Designing an antibody Fv against 50S ribosomal protein L29

The target is 50S ribosomal protein L29 from Caudoviricetes: MTAKKKPITDPALASWDALNAAVMQMDEKQAQALLKKELAGRKRTMFVKRIHSRINKLRADRERAELEEQIK

The starting Fv, with heavy (H:) and light (L:) chains each numbered sequentially: VH: EVQLEESGPELVRPGTSVKISCKASGYTFSNYFLGWVKQRPGHGFEWIGDILTLYNLITNNEKFRGKAILTADTSSSTAYMQLSSLTSEDSAVYFCARDDDGILAFAYWGQGTSVTVSS VL: DIVLTQAAFSNPVTLGASASISCRSSKSLDTSNGIIYLYWYLQKPGQSPQLLIYQNSKRYSGAPDRFSGSGSGTDFTLRISRVEAEDVGVYYCAQLVATPITFGGGTKLEIK

Co-folded model of the target and the binder:
């Protein structure tokens, strides 16, 4: 019995469930790095969309926080 | 607020092409996927594809390969869809739509562009 | 492709009564984390679709609280309590997880 040798991949990209759990724990730079990994690899449409959607949310939160600091 | 304004109705002949537009406002155009969806009576909605200019990404439903070409002009915040080799099956209302952050759903929709293919 | 099946018509309802709209998926939409990526849209006559329910059971911003979603596996339901005249339209389920993104055929809600 031999199992096929799998490439070593980021655990966050191993499944849809793993991706969804991982992106909620990432900061903006970590999510951008994860997106680069998927784009350099399999380029699965829904994985790309999920990671990018998280990046957009994190950027929006940071920009709002910066504006709120300016009005103190 | 996010707004998507589509071009007006089109009456076209079979075998020709048509290009419809979707002008976006209220957000940074290049940062969001913008999708296209076809609606025909009795067929519900069919996803055509999405475009994200930030990464030069176009995703297509294979059913529309060769039928629909998605482009965009970031400087005018406008997405385009060109439909080629038109037949009566292409007569439909075509919507552009943008997702909302983090929910992966089309939450913002254009008003729809009616395309009628007649001889 | 994941096929979503809906009946073309709901049973007509009287104003103030409850209605249920069903959506059946050709494949299970269950996930190990319990989140189900199924969505409900309403298209009122002459209008663009509006998102009502995301991820099976969560109401989108602006959706009235009389709308609720439930289900698992292959069977999903949108419930509308206290139906109002403005609820008339066609209700679509959608899945936005697997490519291609697919929609149900729509169910028309009618007031009797």
């Amino acid at each position: 019995m031999t199992a096929k040798k799998k490439p070593i991949t980021d655990p966050a990209l191993a499944s849809w469930d793993a991706l969804n759990a991982a992106v909620m724990q990432m900061d903006e730079k970590q999510a951008q790095a994860l997106l680069k990994k998927e784009l350099a690899g399999r380029k699965r449409t829904m994985f790309v969309k999920r990671i990018h959607s998280r990046i957009n949310k994190l950027r929006a939160d940071r920009e709002r926080a910066e504006l709120e600091e300016q009005i103190k | 607020e996010v707004q998507l304004e589509e071009s007006g109705p089109e009456l076209v002949r079979p075998g020709t092409s048509v290009k419809i537009s979707c002008k976006a406002s209220g957000y940074t155009f290049s940062n969001y996927f913008l999708g296209w969806v076809k609606q025909r009576p009795g067929h519900g909605f069919e996803w055509i594809g999405d475009i994200l200019t930030l990464y030069n990404l176009i995703t297509n439903n294979e059913k529309f390969r060769g039928k629909a070409i998605l482009t965009a002009d970031t400087s005018s915040s406008t997405a385009y869809m060109q439909l080629s080799s038109l037949t009566s099956e292409d007569s439909a209302v075509y919507f552009c739509a943008r997702d909302d952050d983090g929910i992966l759903a089309f939450a913002y929709w254009g008003q729809g562009t009616s395309v009628t293919v007649s001889s | 492709d994941i096929v979503l099946t809906q009946a073309a018509f709901s049973n007509p309802v009287t104003l103030g009564a409850s209605a249920s709209i069903s959506c059946r998926s050709s494949k299970s939409l269950d996930t190990s984390n319990g989140i189900i990526y199924l969505y409900w849209y309403l298209q009122k006559p002459g209008q663009s679709p509006q998102l009502l329910i995301y991820q099976n059971s969560k109401r989108y911003s602006g959706a009235p609280d009389r709308f609720s979603g439930s289900g698992s596996g292959t069977d999903f339901t949108l419930r509308i309590s206290r139906v109002e005249a403005e609820d008339v339209g066609v209700y679509y389920c959608a899945q936005l997880v697997a490519t291609p993104i697919t929609f149900g055929g729509g169910t028309k809600l009618e007031i009797k």

All structures and outcomes here are computed predictions, not experimental measurements.

What does H:F33W, a larger aromatic ring in CDR-H1, do to the starting design?

Prediction: The mutant comes out behind. Neither version is placed reliably on the target, so contacts cannot say why. The starting design remains the parent, the best design so far, on which the next change is made.

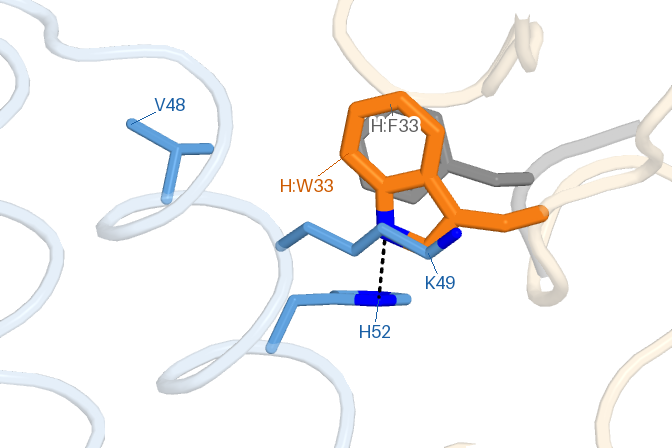
H:F33W beside target Val48, Lys49 and His52, with the old side chain gray, the new one orange and target residues blue. Each close-up shows one of several predicted models, with close polar atoms joined by dashes; the description keeps to bonds found in a majority of the models.

How does L:I101E fare, trading a hydrophobic CDR-L3 residue for an acid?

Prediction: The predicted effect is negative. There is again no dependable binding geometry to interpret, and isoleucine stays.

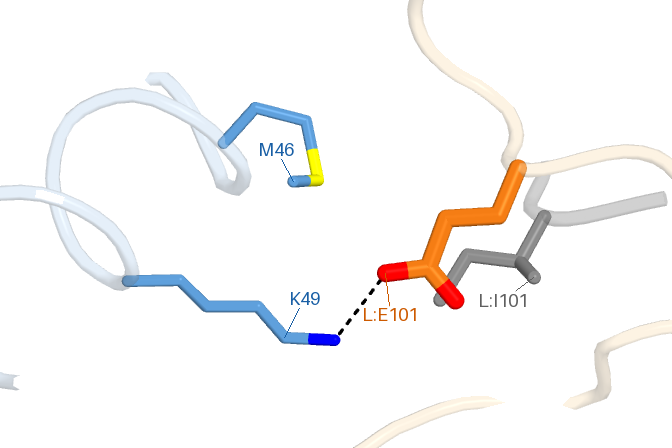
L:I101E with target Met46 and Lys49.

What if the acid goes into CDR-H1, with H:Y32D?

Prediction: This change is predicted to destabilize the complex and is dropped. With the docking still uncertain, the loss cannot be traced to any contact of the ring.

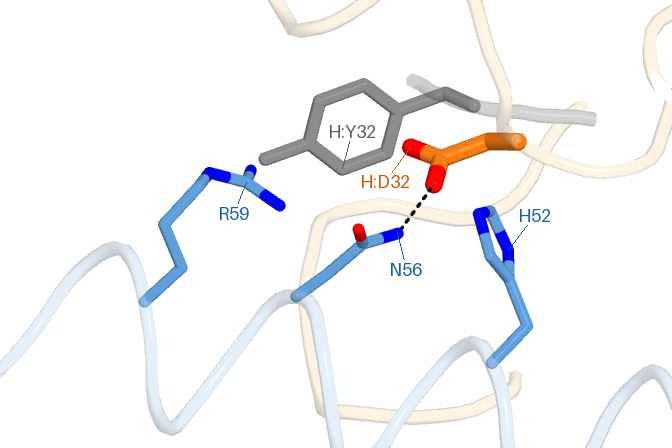
H:Y32D with target His52, Asn56 and Arg59.

What happens when H:G102I gives a CDR-H3 glycine a branched side chain?

Prediction: The mutant falls behind the parent. Isoleucine allows the backbone less freedom than glycine, but no trustworthy model of the complex shows whether that matters here.

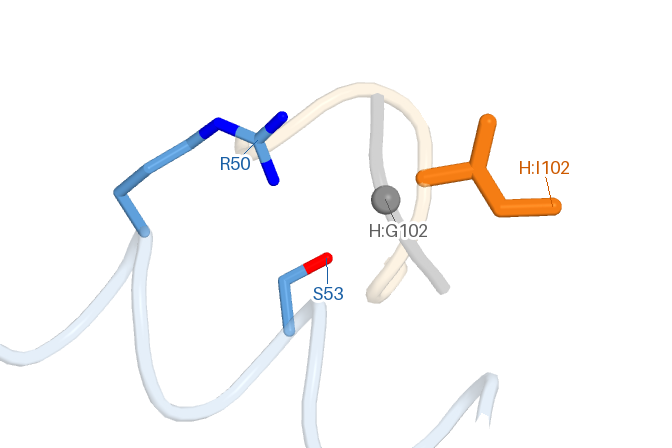
H:G102I with target Arg50 and Ser53.

What comes of L:Y37F, which removes a hydroxyl from CDR-L1?

Prediction: The modelled interface improves greatly, and this mutant becomes the parent. The Fv now has a well-defined position, with L:Phe37 against target Trp16, Asn20 and Arg50. A plain ring may suit this patch because it can be buried without a hydroxyl that needs a hydrogen-bond partner, although the tyrosine's own contacts are unknown.

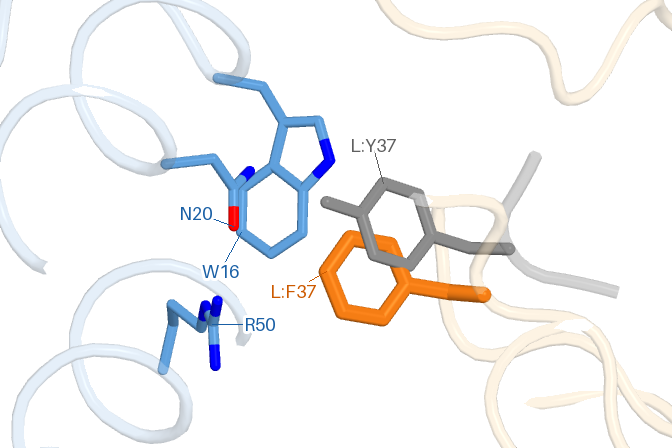
L:Y37F with target Trp16, Asn20 and Arg50.

How does the same loop respond to a negative charge, through L:N33D?

Prediction: The modelled interface deteriorates, so asparagine stays. Either residue only grazes target Asn20 and Ala21. The contacts offer no explanation, though the new charge finds no positive partner there.

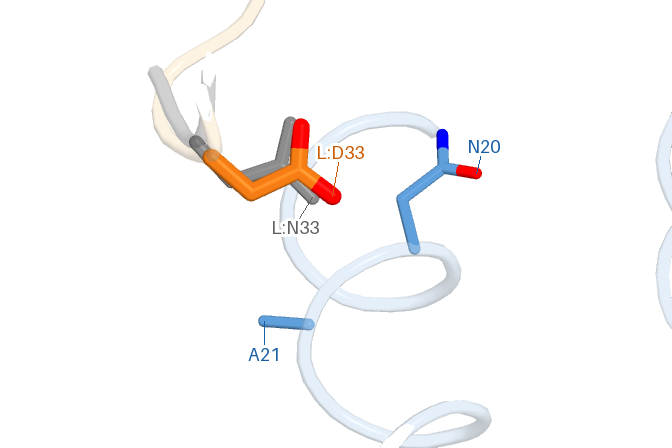
L:N33D with target Asn20 and Ala21.

What follows from H:L104M, a longer, unbranched side chain in CDR-H3?

Prediction: The change is predicted to stabilize the complex substantially and is carried forward. Leucine rests against target Lys49 and Arg50, while methionine keeps these neighbors and also reaches Trp16. The backbones of H:Met104 and H:Ile103 gain hydrogen bonds to target Ser53, and that of H:Gly102 loses its bond to target Arg50. The flexible side chain probably lets the loop settle more snugly along the helix.

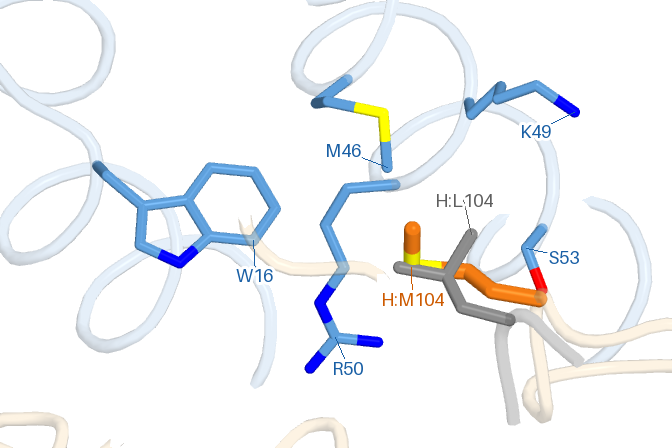
H:L104M with target Trp16, Met46, Lys49, Arg50 and Ser53.

Where does L:T99E, in CDR-L3, leave the design?

Prediction: It is about level with the parent and is not adopted. Threonine only brushes target Met46, whereas glutamate lies against Thr45 and Met46 and hydrogen-bonds to Thr45. The cost of taking a charge partly out of water may cancel the added contact.

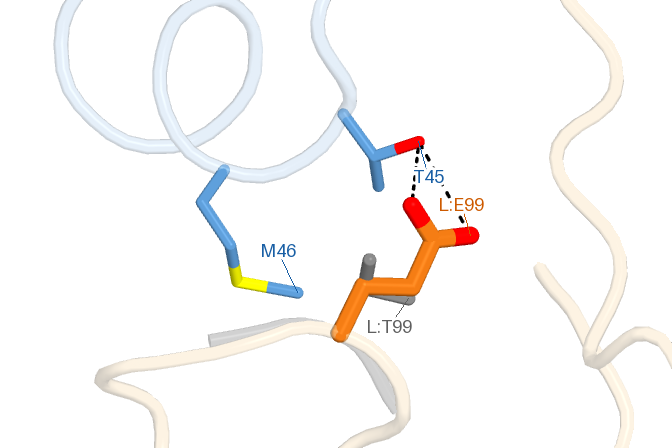
L:T99E with target Thr45 and Met46.

What about a smaller, more polar residue in that loop, with L:L96T?

Prediction: The predicted effect is negative. Leucine sits against target Met46, but threonine merely skims Met46 and Trp16. In the heavy chain, H:Ile103 and H:Met104 lose their backbone hydrogen bonds to target Ser53, although H:Met104 now leans on it. The leucine, which stays, may help position CDR-H3 as well as cover a hydrophobic spot.

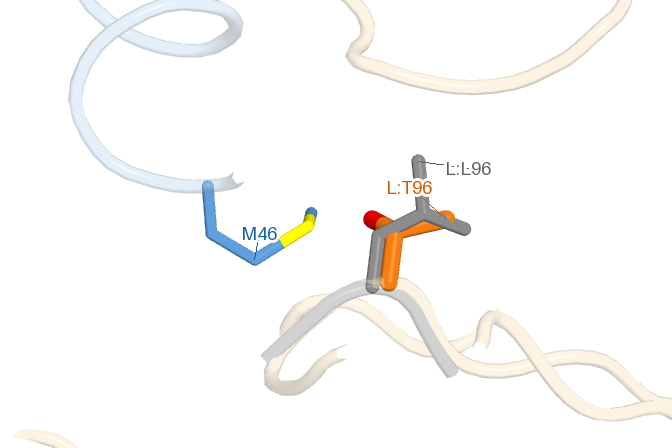
L:L96T with target Met46.

How does H:D99E + H:G102D + L:S32P, spanning CDR-H3 and CDR-L1, compare with the parent?

Prediction: It comes out far behind. H:Glu99 loses the aspartate's faint contact with target Ser53. H:Asp102 forms salt bridges to target Arg50 and Arg54 and meets Lys57. It still bonds to Ser53, but without the glycine's backbone-to-backbone link, and H:Ile103 and H:Met104 lose their bonds to that serine. L:Pro32 touches target Asp17 but lacks the backbone hydrogen bond made by L:Ser32, as expected of a residue with no amide hydrogen. The lost bonds may outweigh the salt bridges, but no single change can be blamed.

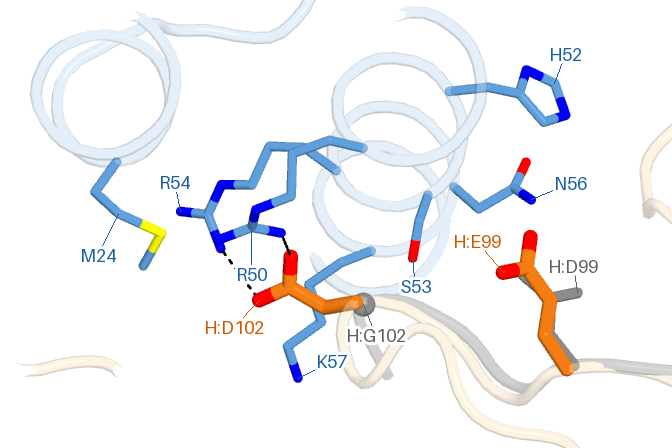
H:G102D and H:D99E with nearby target residues, including Arg50, Ser53, Arg54 and Lys57.

What does H:D101N + L:V97F + L:T99E do, altering CDR-H3 and CDR-L3 together?

Prediction: The net effect is about neutral, and the parent stands. H:Asn101 lies against target Asn56 and Lys57 as aspartate does. L:Phe97 rests on target Trp16, where valine only brushes Trp16 and Met46. L:Glu99 again bonds to target Thr45 and meets Met46. More contact does not guarantee a predicted gain.

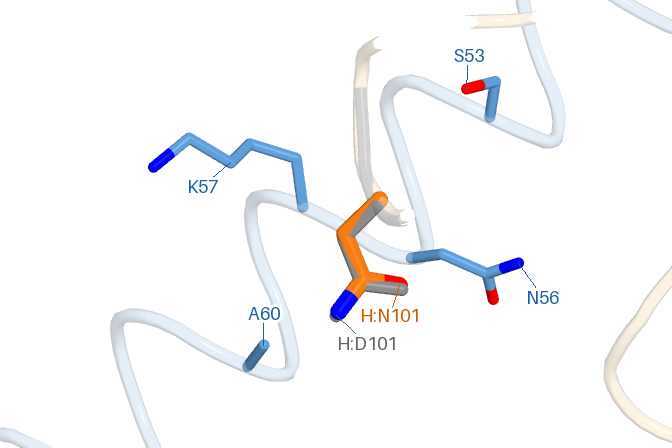
H:D101N with target Ser53, Asn56, Lys57 and Ala60.

What happens when H:F33N replaces a CDR-H1 ring with an amide?

Prediction: The modelled interface deteriorates sharply. Phenylalanine spans target Val48, Lys49 and His52, while asparagine hardly reaches the latter two. This helix face seems to want a broad nonpolar surface. Size alone is probably not enough, since tryptophan also falls behind in the starting design.

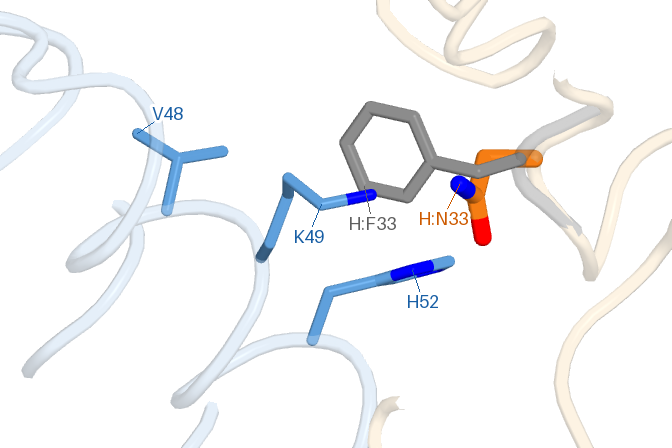
H:F33N with target Val48, Lys49 and His52.

What does H:D101N do by itself?

Prediction: The modelled interface is essentially unchanged, and the parent is kept. Acid and amide both rest on target Asn56 and Lys57, suggesting that this CDR-H3 contact depends little on charge.

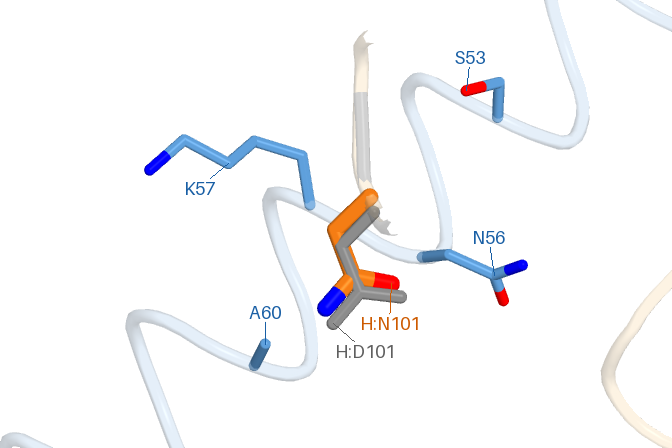
H:D101N with target Ser53, Asn56, Lys57 and Ala60.

And the same swap in CDR-L1, L:D30N?

Prediction: The mutant roughly ties with the parent and is set aside. Neither residue makes lasting contact with the target, which probably explains the indifference.

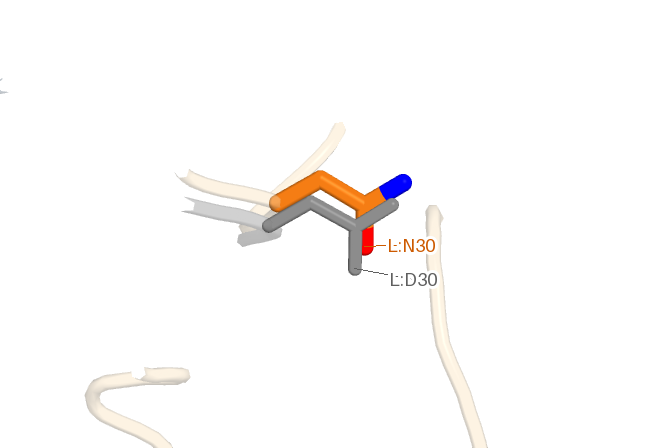
L:D30N, with no target residue close enough to draw.

How does L:N33D fare now that the parent carries H:Met104?

Prediction: It again comes out behind. Contact with target Asn20 and Ala21 remains marginal for both residues, so the cause stays unclear, but the preference for the neutral amide holds in both backgrounds.

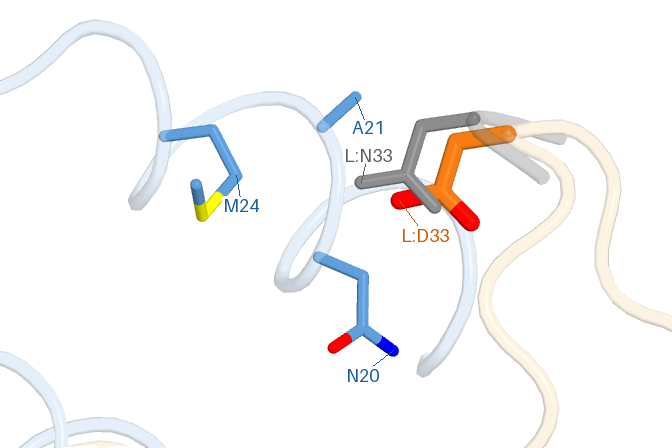
L:N33D with target Asn20, Ala21 and Met24.

What results from a long acidic side chain in CDR-H3, with H:G102E?

Prediction: The change is predicted to destabilize the complex severely. Glutamate reaches target Lys57 but makes no salt bridge and gives up the glycine's hydrogen bonds to Ser53. H:Ile103 and H:Met104 also lose their bonds to that serine, and H:Asp101 leaves target Lys57. The side chain apparently shifts the loop out of place.

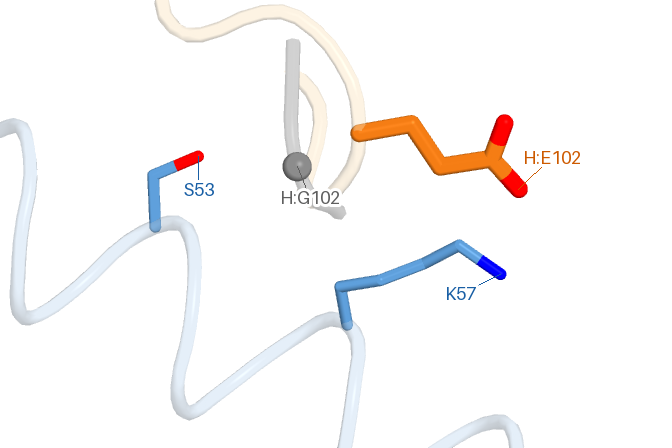
H:G102E with target Ser53 and Lys57.

How does H:D101N + H:G102D + L:A98E, in CDR-H3 and CDR-L3, turn out?

Prediction: It comes out ahead and becomes the parent. H:Asp102 keeps the glycine's hydrogen bonds to target Ser53, lies against Arg54 and Lys57, and forms a salt bridge with Arg54. H:Asn101 stays on target Asn56 and Lys57, and L:Glu98, like alanine, only grazes target Met46. Elsewhere, L:Thr99 gains contact with target Thr45, while H:Met104 loses its bond to Ser53. Adding a salt bridge while preserving the backbone pairing is a plausible cause, but H:G102D is not tested alone, so the credit belongs to the combination.

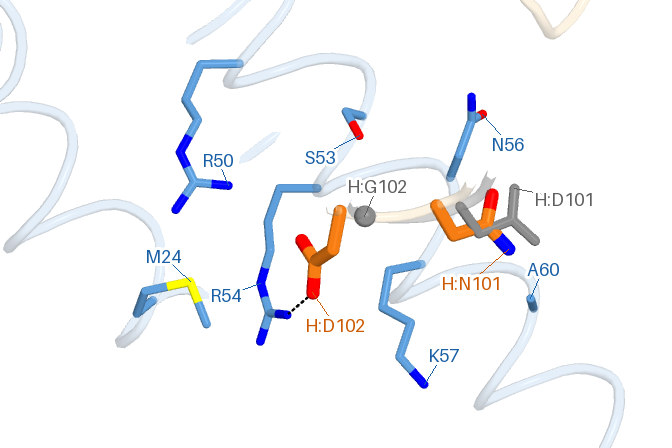
H:G102D and H:D101N with nearby target residues, including Ser53, Arg54, Asn56 and Lys57.

What does L:F37L do, exchanging an aromatic CDR-L1 side chain for an aliphatic one?

Prediction: The predicted effect is strongly negative. Leucine keeps target Trp16 but loses Asn20 and Arg50, and L:Thr99 comes away from target Thr45 and Met46. The flat ring seems necessary to span this site.

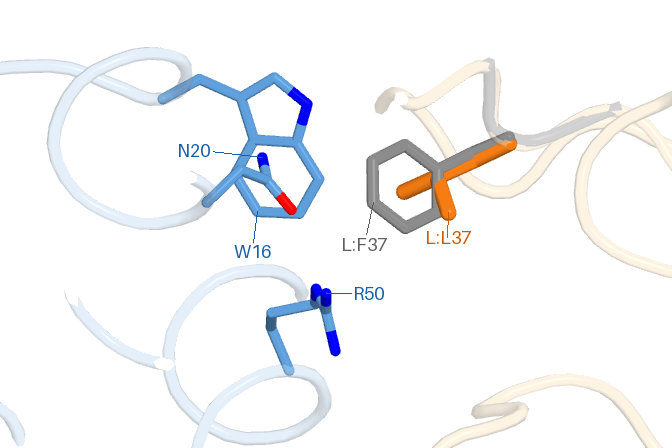
L:F37L with target Trp16, Asn20 and Arg50.

The best design overall carries H:D101N + H:G102D + H:L104M + L:Y37F + L:A98E and comes out far ahead of the start in the prediction, with a confidently modelled interface: VH: EVQLEESGPELVRPGTSVKISCKASGYTFSNYFLGWVKQRPGHGFEWIGDILTLYNLITNNEKFRGKAILTADTSSSTAYMQLSSLTSEDSAVYFCARDDNDIMAFAYWGQGTSVTVSS VL: DIVLTQAAFSNPVTLGASASISCRSSKSLDTSNGIIFLYWYLQKPGQSPQLLIYQNSKRYSGAPDRFSGSGSGTDFTLRISRVEAEDVGVYYCAQLVETPITFGGGTKLEIK

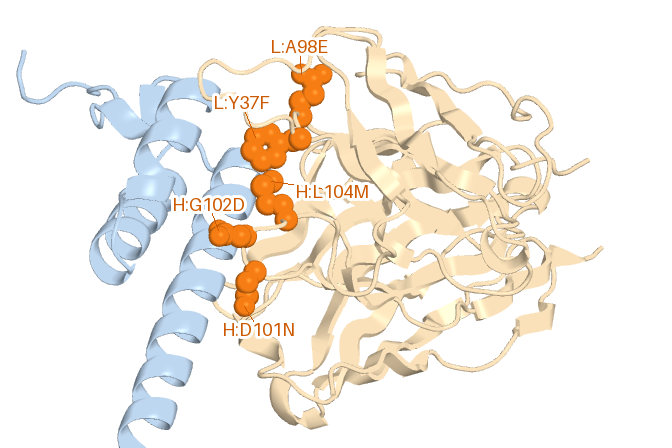
The final complex, with the target pale blue, the binder pale orange and side chains that differ from the start as orange spheres.

Against this target, the predictions favor well-fitted nonpolar side chains on its helices. They prefer phenylalanine at L:37, across target Trp16, Asn20 and Arg50, and at H:33, across target Val48, Lys49 and His52. Flexible H:Met104 suits target Lys49 and Arg50, and L:Leu96 covers target Met46.

They also favor a CDR-H3 backbone that hydrogen-bonds to target Ser53. At H:102, that means glycine or, in a suitable combination, a short acid that pairs with target Arg54. The final model adds polar support from H:Asp50 to target Lys49, H:Asn31 to target His52 and Asn56, and L:Ser32 to target Asp17.

The predictions disfavor shrinking either phenylalanine, tyrosine at L:37, threonine at L:96, aspartate at L:33, and glutamate or isoleucine at H:102. Although the site is rich in basic residues, added acids bring no dependable predicted gain, and mutants that break the backbone pairing with target Ser53 fall far behind even when they form new salt bridges.